The target is a Nif11 domain-containing protein, or possibly one domain of it: MSIIFVPPLITLLLSRESEKGSPLTEEEVNSIRDDAIAIGLDSETALAMAESRGYRDIDPENCWAEWLAFKSDK

The starting binder is a nanobody (VHH) of 120 residues: QVQLQESGGGLVQAGGSLRLSCAASGSDFYILGAGWYRQAPGKQRELVAHSALFESPTYADSVKGRFTISRDNAKNTVYLQMNSLKPEDTAVYYCNAGIFEIGTDPYDYWGQGTQVTVSS

Co-folded model of the target and the binder:
Amino acid sequence: MSIIFVPPLITLLLSRESEKGSPLTEEEVNSIRDDAIAIGLDSETALAMAESRGYRDIDPENCWAEWLAFKSDK
Amino acid sequence: QVQLQESGGGLVQAGGSLRLSCAASGSDFYILGAGWYRQAPGKQRELVAHSALFESPTYADSVKGRFTISRDNAKNTVYLQMNSLKPEDTAVYYCNAGIFEIGTDPYDYWGQGTQVTVSS
């Protein structure tokens, strides 16, 4: 059983930062993750969805670190 | 609306190099993943190289060690450096990108294609 965010967590963070107009704090990033809608899927279906998307979403267990990595690569 | 514009194709001798560019233009968008595909006449389109968030690039076996995908986020441009070109690399090369625009769902975009011809 795998967890998939709908919509993808990366898109929620990007949208919320855009609405805020300044960088999200760690507390805000974690709050957005905690409030995000997630679906439990079997592993085969989750893999198929990831392949269809063509990218991996942020790992919720490392949300702040991966968000910072995304922001630094931008 | 986001548009992808490819450039850098052309005619080159075997053993030569080309650098393809795929420039994304538009307002307030993010590239989530990007790749290069190619299609030779009478063949199916095949993945050449793919780069996505949080992952190392992947390559088709036939191009590993010769081709390198990269991106310049400041220019919203994805590159394919093609070295040690062979006649069998002759194809139309297409850029593909998964793009997120604020207020929408992510969407896949394709470029128009650029011809690469490698002469022996």
């Amino acid at each position: 059983m795998s967890i998939i965010f709908v919509p993808p967590l990366i898109t929620l963070l990007l949208s919320r930062e855009s609405e805020k107009g300044s960088p999200l704090t760690e507390e805000e990033v974690n709050s957005i993750r905690d409030d995000a809608i997630a679906i439990g899927l079997d592993s085969e279906t989750a893999l198929a969805m990831a392949e269809s998307r063509g990218y991996r979403d942020i790992d919720p267990e490392n949300c702040w670190a991966e968000w910072l990595a995304f922001k630094s690569d931008k | 609306q986001v548009q992808l514009q490819e450039s850098g194709g052309g005619l080159v001798q075997a053993g030569g190099s080309l650098r393809l560019s795929c420039a994304a233009s538009g307002s307030d968008f993010y590239i989530l993943g990007a790749g290069w595909y190619r299609q030779a006449p009478g063949k199916q389109r095949e993945l050449v190289a793919h780069s996505a968030l949080f992952e190392s690039p992947t390559y088709a076996d036939s191009v590993k060690g010769r081709f390198t995908i990269s991106r310049d986020n400041a220019k919203n441009t994805v590159y394919l450096q093609m070295n040690s070109l062979k006649p069998e690399d002759t194809a139309v090369y297409y850029c593909n990108a998964g793009i997120f625009e604020i207020g929408t769902d992510p969407y896949d975009y394709w470029g128009q294609g650029t011809q690469v011809t490698v002469s022996s």

The site combines helices and a loop. The target's helices supply T11, L14 and S18 on one side and E66, F70 and D73 on another, with K74 just beyond, while the loop runs from G54 to I58. Residues are numbered sequentially along each chain, without an antibody numbering scheme. All structures here are modeled, so every effect on binding is a prediction and none is a measurement.

In the starting complex, the binder's CDR1 sets Y30 against the target's L14 and K74, and L32 against its Y55. CDR2 follows the target loop, with H50 at G54, A52 at Y55, and F54 and E55 at R56, while the binder's L53 meets the target's F70. From CDR3, F100, I102 and P106 cover the target's T11, L14 and S18. The binder's framework residue N73 hydrogen-bonds to the backbone of the target's D73. Each variant carries one edit to the binder and is compared with the parent sequence, the best design up to that point.

The first variant, E55→K in CDR2, is about as likely to bind as the parent sequence, by the model. The glutamate lies against the target's R56, and lysine keeps that contact while also reaching the target's Y55. The binder's L53 gains a backbone hydrogen bond to R56, but its Y30 loses the target's K74. Reversing a charge beside an arginine might seem costly, so the tie suggests that charge matters little here. The edit is not kept.

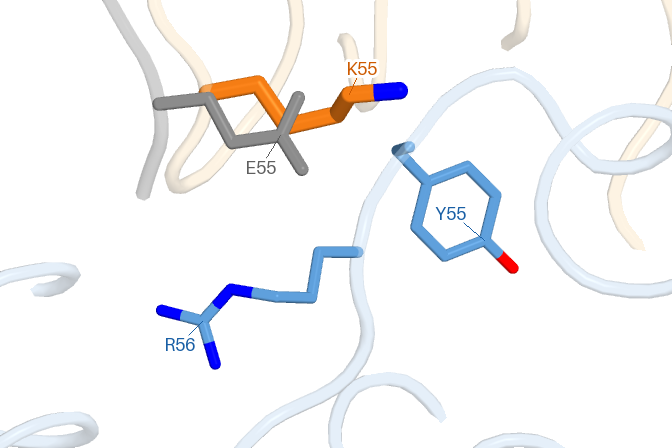
E55→K beside the target's Y55 and R56, with the old side chain in gray, the new one in orange and target residues in blue. Each close-up shows one of several predicted models, with close polar atoms joined by dashes; the description keeps to bonds found in a majority of the models.

P106→G, in CDR3, makes the nanobody less likely to bind in the model. Proline rests on the target's T11, and with glycine the complex has no reliable predicted arrangement. Glycine removes both a small nonpolar surface and the ring that restrains the backbone, and either loss could matter. Proline stays.

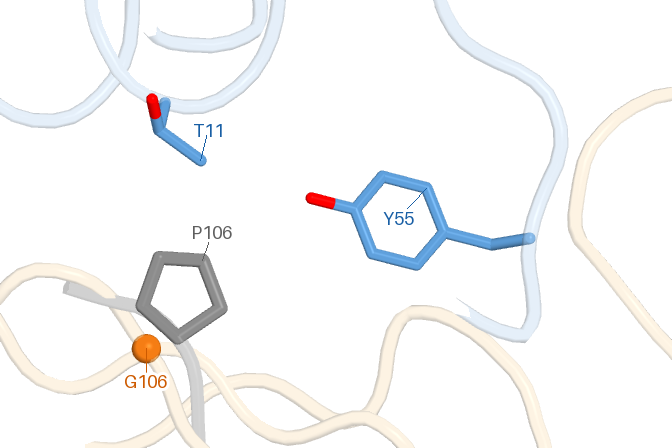
P106→G with the target's T11 and Y55.

With F54→L in CDR2, the predicted chance of binding is essentially unchanged. Phenylalanine spreads across the target's R56, D57, I58, E66 and F70, and its backbone hydrogen-bonds to R56. Leucine keeps that bond and the I58 and E66 contacts, trading the others for the target's A69. The binder's E55 also gains a hydrogen bond to the R56 backbone. A smaller hydrophobic side chain seems adequate in this setting, but brings no advantage and is not adopted.

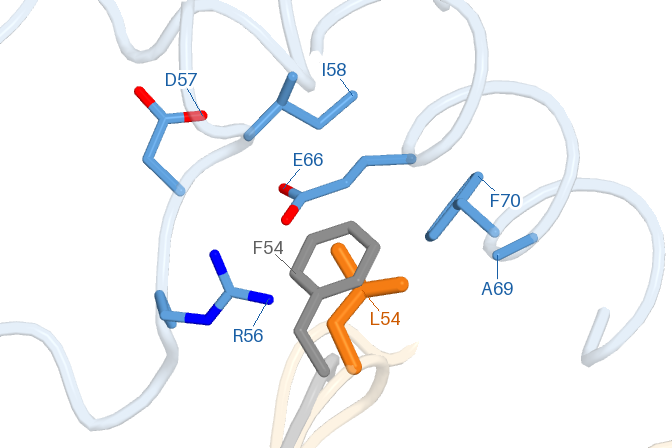
F54→L among the target's R56, D57, I58, E66, A69 and F70.

E55→H also leaves the nanobody about as likely to bind, by the model. Histidine lies against the target's R56 just as glutamate does. Acidic, basic and now largely neutral polar side chains appear interchangeable at this position, and the parent sequence stands.

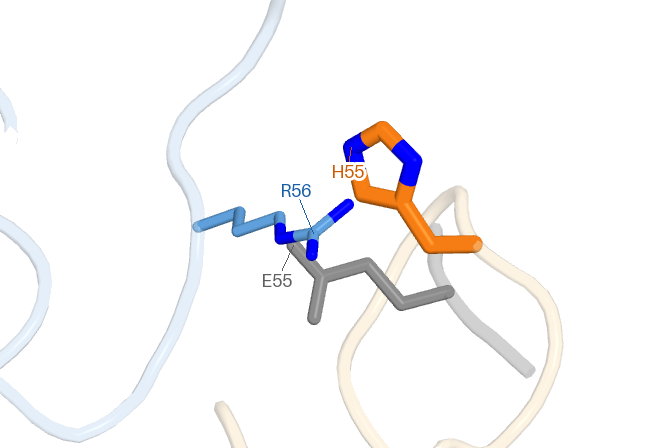
E55→H next to the target's R56.

The model rates L32→Q, in CDR1, far less likely to bind. Leucine sits against the target's Y55, whereas the glutamine variant cannot be placed on the target with confidence. Glutamine is similar in size but ends in a polar amide, which is costly to shield from water without hydrogen-bond partners. The tyrosine probably needs a nonpolar neighbor, and leucine is retained.

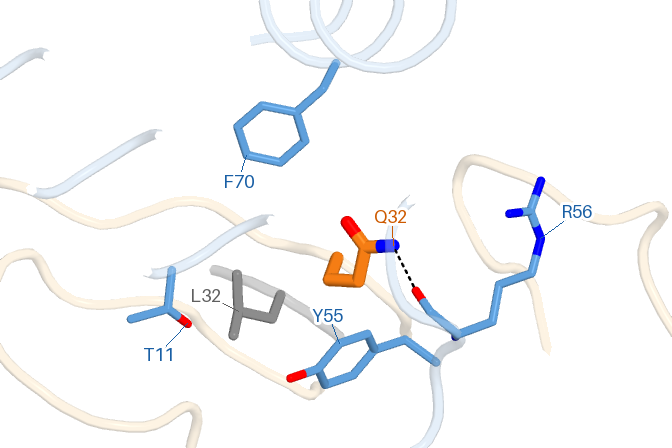
L32→Q with the target's T11, Y55, R56 and F70.

F100→M, in CDR3, yields a variant that is predicted to be far less likely to bind. The phenylalanine covers the target's T11 and L14, and with methionine no dependable binding mode emerges. Both residues are hydrophobic, so that property alone is evidently insufficient. A broad, rigid ring may cover this helix surface in a way that a slender, flexible chain cannot. The edit is dropped.

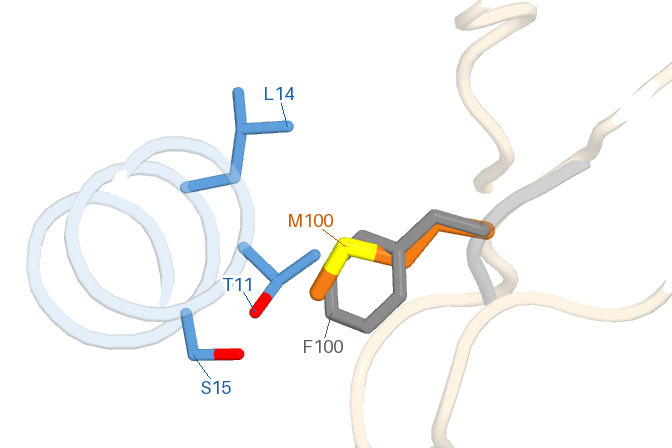
F100→M near the target's T11, L14 and S15.

After F54→E, the nanobody is less likely to bind, by the model. The ring's broad contact with the target's R56 to I58, E66 and F70 gives way to a complex too uncertain to interpret. Glutamate might in principle pair with R56, but it would also bring a negative charge near D57 and E66 and remove a hydrophobic partner for I58. Phenylalanine remains.

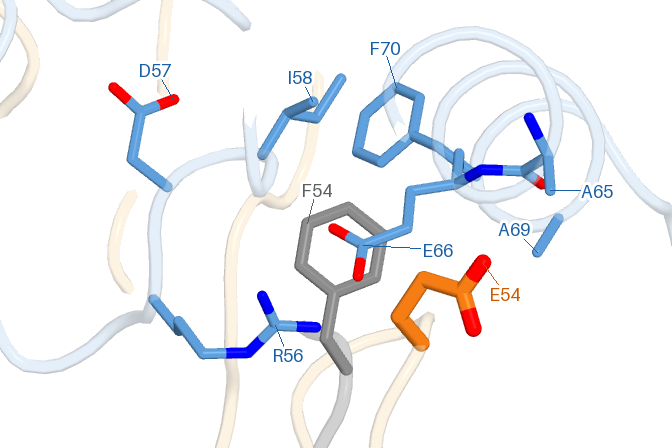
F54→E amid the target's R56, D57, I58, A65, E66, A69 and F70.

L32→S comes out far less likely to bind in the model. In place of leucine's contact with the target's Y55, there is again no trustworthy placement. Serine is small as well as polar, so its poor showing alongside glutamine suggests a need for nonpolar bulk here. It is not carried forward.

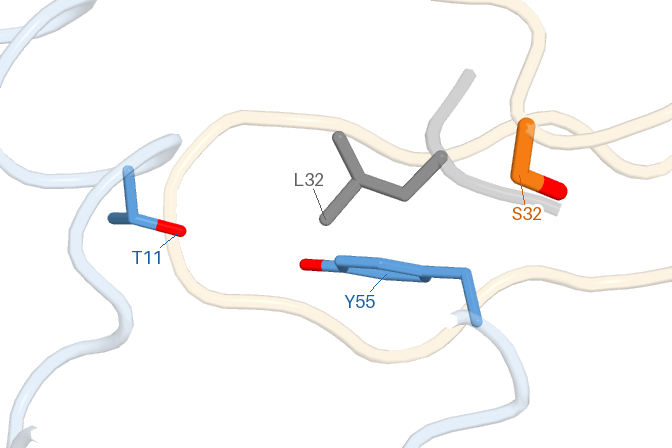
L32→S with the target's T11 and Y55.

G98→T, in CDR3, is more likely to bind than the parent sequence, by the model. Glycine makes no consistent contact with the target. Threonine hydrogen-bonds to the backbone of the target's R53 and leans on its Y55, which the binder's P106 now touches too. With a hydroxyl and a methyl group on one short branch, threonine seems well suited to a spot where exposed backbone lies beside an aromatic ring. This variant becomes the parent sequence.

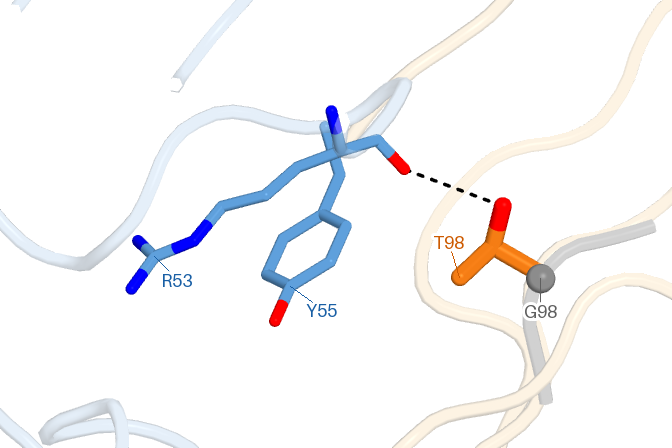
G98→T beside the target's R53 and Y55.

With L32→P, the modeled nanobody is far less likely to bind. Leucine's contact with the target's Y55 is once more replaced by an unreliable complex. Proline is nonpolar, but it has little reach and constrains the backbone, so it may distort CDR1 as well. Taken with glutamine and serine, it suggests that both leucine's shape and its hydrophobicity count. The parent sequence keeps L32.

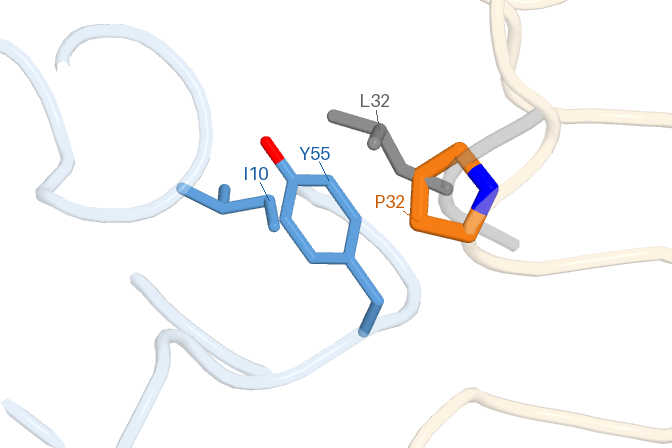
L32→P with the target's I10 and Y55.

The model finds A52→G, in CDR2, more likely to bind. Alanine presses on the target's Y55, while glycine only grazes G54 and Y55. The binder's L53 now reaches that tyrosine, and its P106 loses touch with it. This exchange does not clearly explain the gain, though removing the methyl group may let CDR2 settle more comfortably against the target loop. G52 joins T98 in the parent sequence.

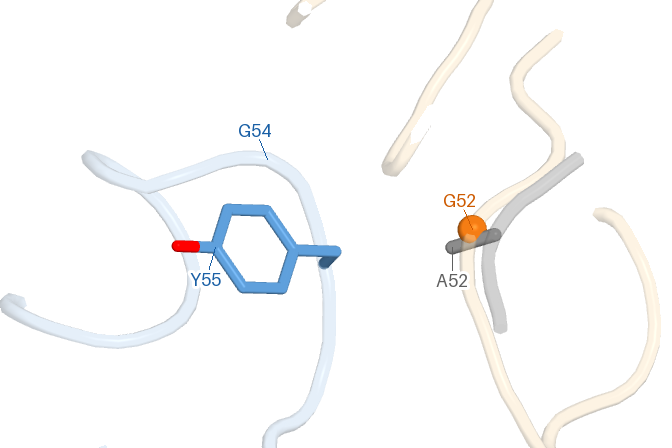
A52→G next to the target's G54 and Y55.

F54→E, applied to this updated parent sequence, is far less likely to bind, by the model. Glutamate merely brushes the target's R56, giving up phenylalanine's backbone hydrogen bond and its contacts with D57, I58, E66 and F70. The binder's L53 leaves the target's Y55 for D57 and I58, apparently moving toward the vacated surface without making up for the ring. As before, an acid seems a poor match for this partly hydrophobic, partly acidic patch, and the edit is discarded.

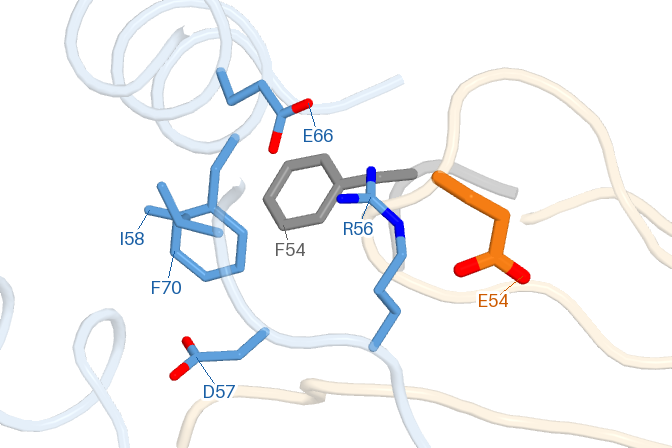
F54→E with the target's R56, D57, I58, E66 and F70.

E55→L makes the nanobody more likely to bind, according to the model. In the current parent sequence, glutamate lies against the target's R56 and forms a salt bridge with it. Leucine gives up the bridge but nestles against the target's A50, G54, Y55 and R56, and the binder's L53 gains a backbone-to-backbone hydrogen bond with R56. There are losses too: the binder's H50 no longer hydrogen-bonds to the target's G54, Y30 leaves the target's F70, and L53 leaves its Y55.

Broader nonpolar contact probably outweighs the charge pair. That would fit the ties with lysine and histidine, which cover less of this surface, although they were tried in an earlier parent sequence. L55 is carried forward with G52 and T98.

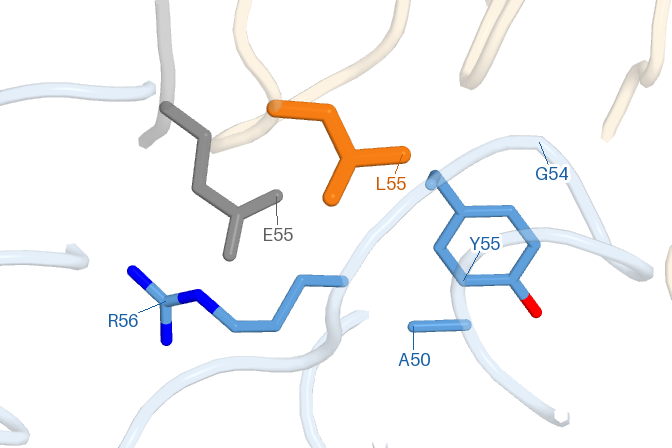
E55→L against the target's A50, G54, Y55 and R56.

Repeating F54→L now gives a variant that is less likely to bind, by the model. Phenylalanine here contacts the target's R56, I58 and E66. Leucine keeps R56 and I58 and adds a backbone hydrogen bond to R56, but falls short of E66. It did reach E66 when the same edit was neutral, so coverage of that helix may be the difference. An edit tolerated in one sequence can be costly once its neighbors change, and F54 stays.

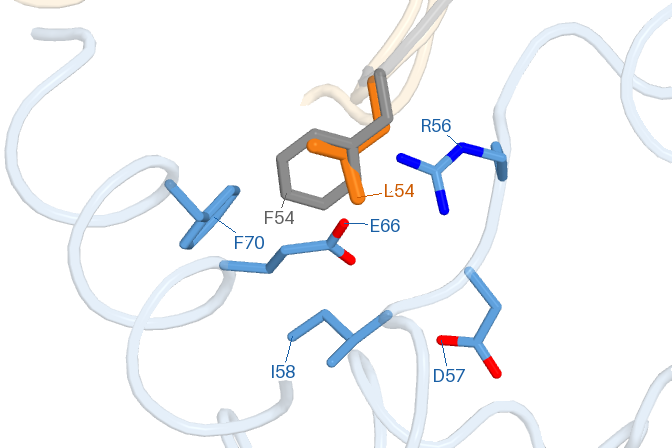
F54→L near the target's R56, D57, I58, E66 and F70.

For F54→Q, the prediction is a nanobody far less likely to bind. Glutamine retains the target's E66 but loses R56 and I58, while the binder's Y30 picks up the target's K74. Since glutamine is neutral, charge repulsion is unlikely to be the whole problem with glutamate. The position seems to need a hydrophobic group spanning the loop and the helix, so this edit is set aside.

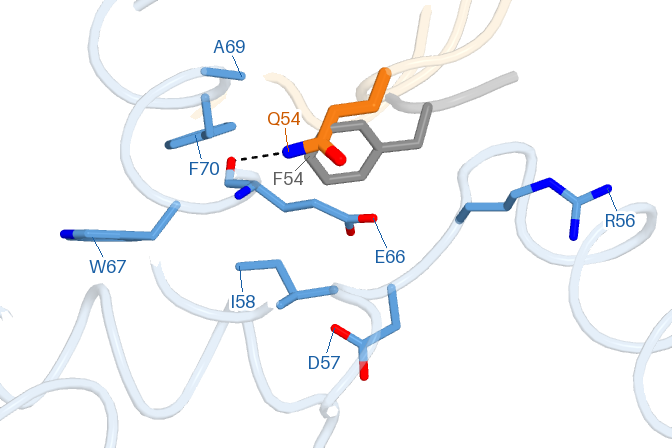
F54→Q among the target's R56, D57, I58, E66, W67, A69 and F70.

G33→K, in CDR1, is less likely to bind in the model. Glycine only skims the target's G54, whereas lysine lies against G54 and Y55. The binder also gains a backbone hydrogen bond from G52 to the target's G54, along with contacts from Y30 to the target's K74 and from F54 to its D57. These additions do not account for the decline. One possibility is that a long, charged side chain is costly to fit so close to the loop. Glycine is kept.

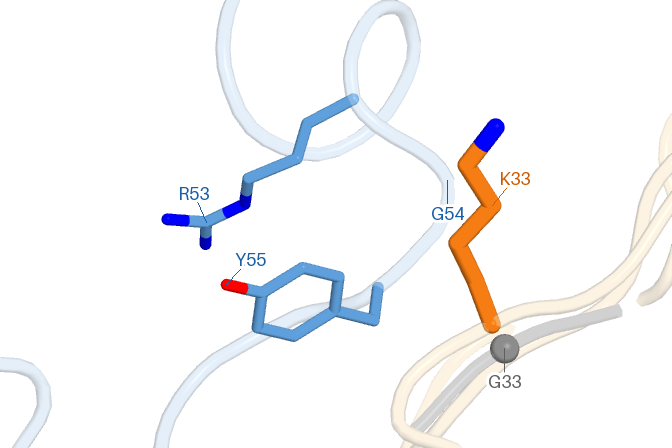
G33→K beside the target's R53, G54 and Y55.

L53→D, in CDR2, is neither more nor less likely to bind to any clear degree, by the model. Aspartate preserves leucine's backbone hydrogen bond with the target's R56 and its contact with F70, and adds a salt bridge to the target's K74. The binder's L32 now reaches F70 as well. The charge pair may simply offset the cost of putting an acid beside an aromatic ring, and the parent sequence is unchanged.

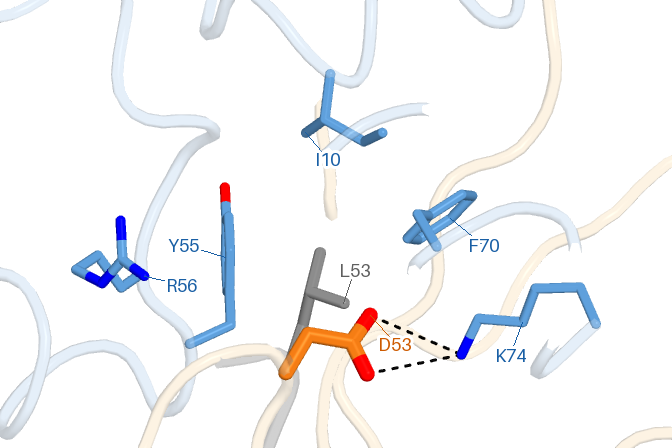
L53→D with the target's I10, Y55, R56, F70 and K74.

The best design overall carries G98→T, A52→G and E55→L. By the model, it is far more likely to bind than the starting nanobody, and its interface is predicted with confidence.

The final sequence is: QVQLQESGGGLVQAGGSLRLSCAASGSDFYILGAGWYRQAPGKQRELVAHSGLFLSPTYADSVKGRFTISRDNAKNTVYLQMNSLKPEDTAVYYCNATIFEIGTDPYDYWGQGTQVTVSS

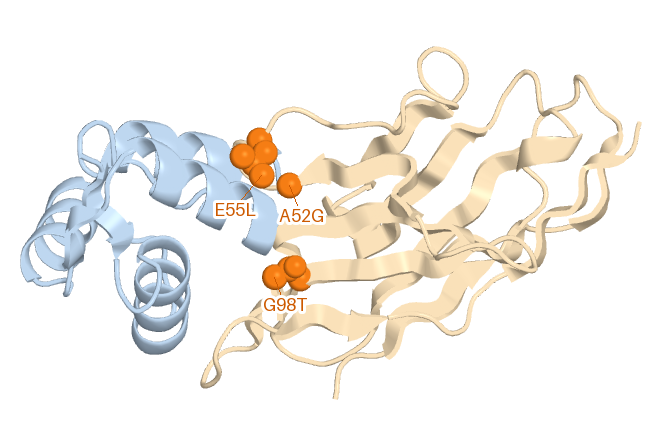
The whole final complex, with the target in pale blue, the binder in pale orange and the side chains that differ from the start as orange spheres.

The predictions favor a binder that surrounds the target's Y55 loop with closely fitting, mostly nonpolar side chains and hydrogen-bonds to its backbone. On the binder, that means leucine at 32 against the tyrosine, leucine at 55 across the target's A50 and G54 to R56, and threonine at 98 to engage both the tyrosine and the R53 backbone. Glycine is preferred over alanine at binder position 52 and over lysine at 33. Phenylalanine at 54 links the target's R56 and I58 to E66, while phenylalanine at 100 covers its T11 and L14, supported by proline at 106. The binder's Y30, H50, N73 and I102 also contact the target, but their preferences are untested.

The same predictions argue against polar residues or proline at binder position 32, polar or acidic residues at 54, methionine at 100 and glycine at 106. Position 53 is more forgiving, accepting leucine or aspartate. Salt bridges to the target's R56 or K74 appear to offer little by themselves, and the modeled interface rewards well-shaped hydrophobic contact more than added charge.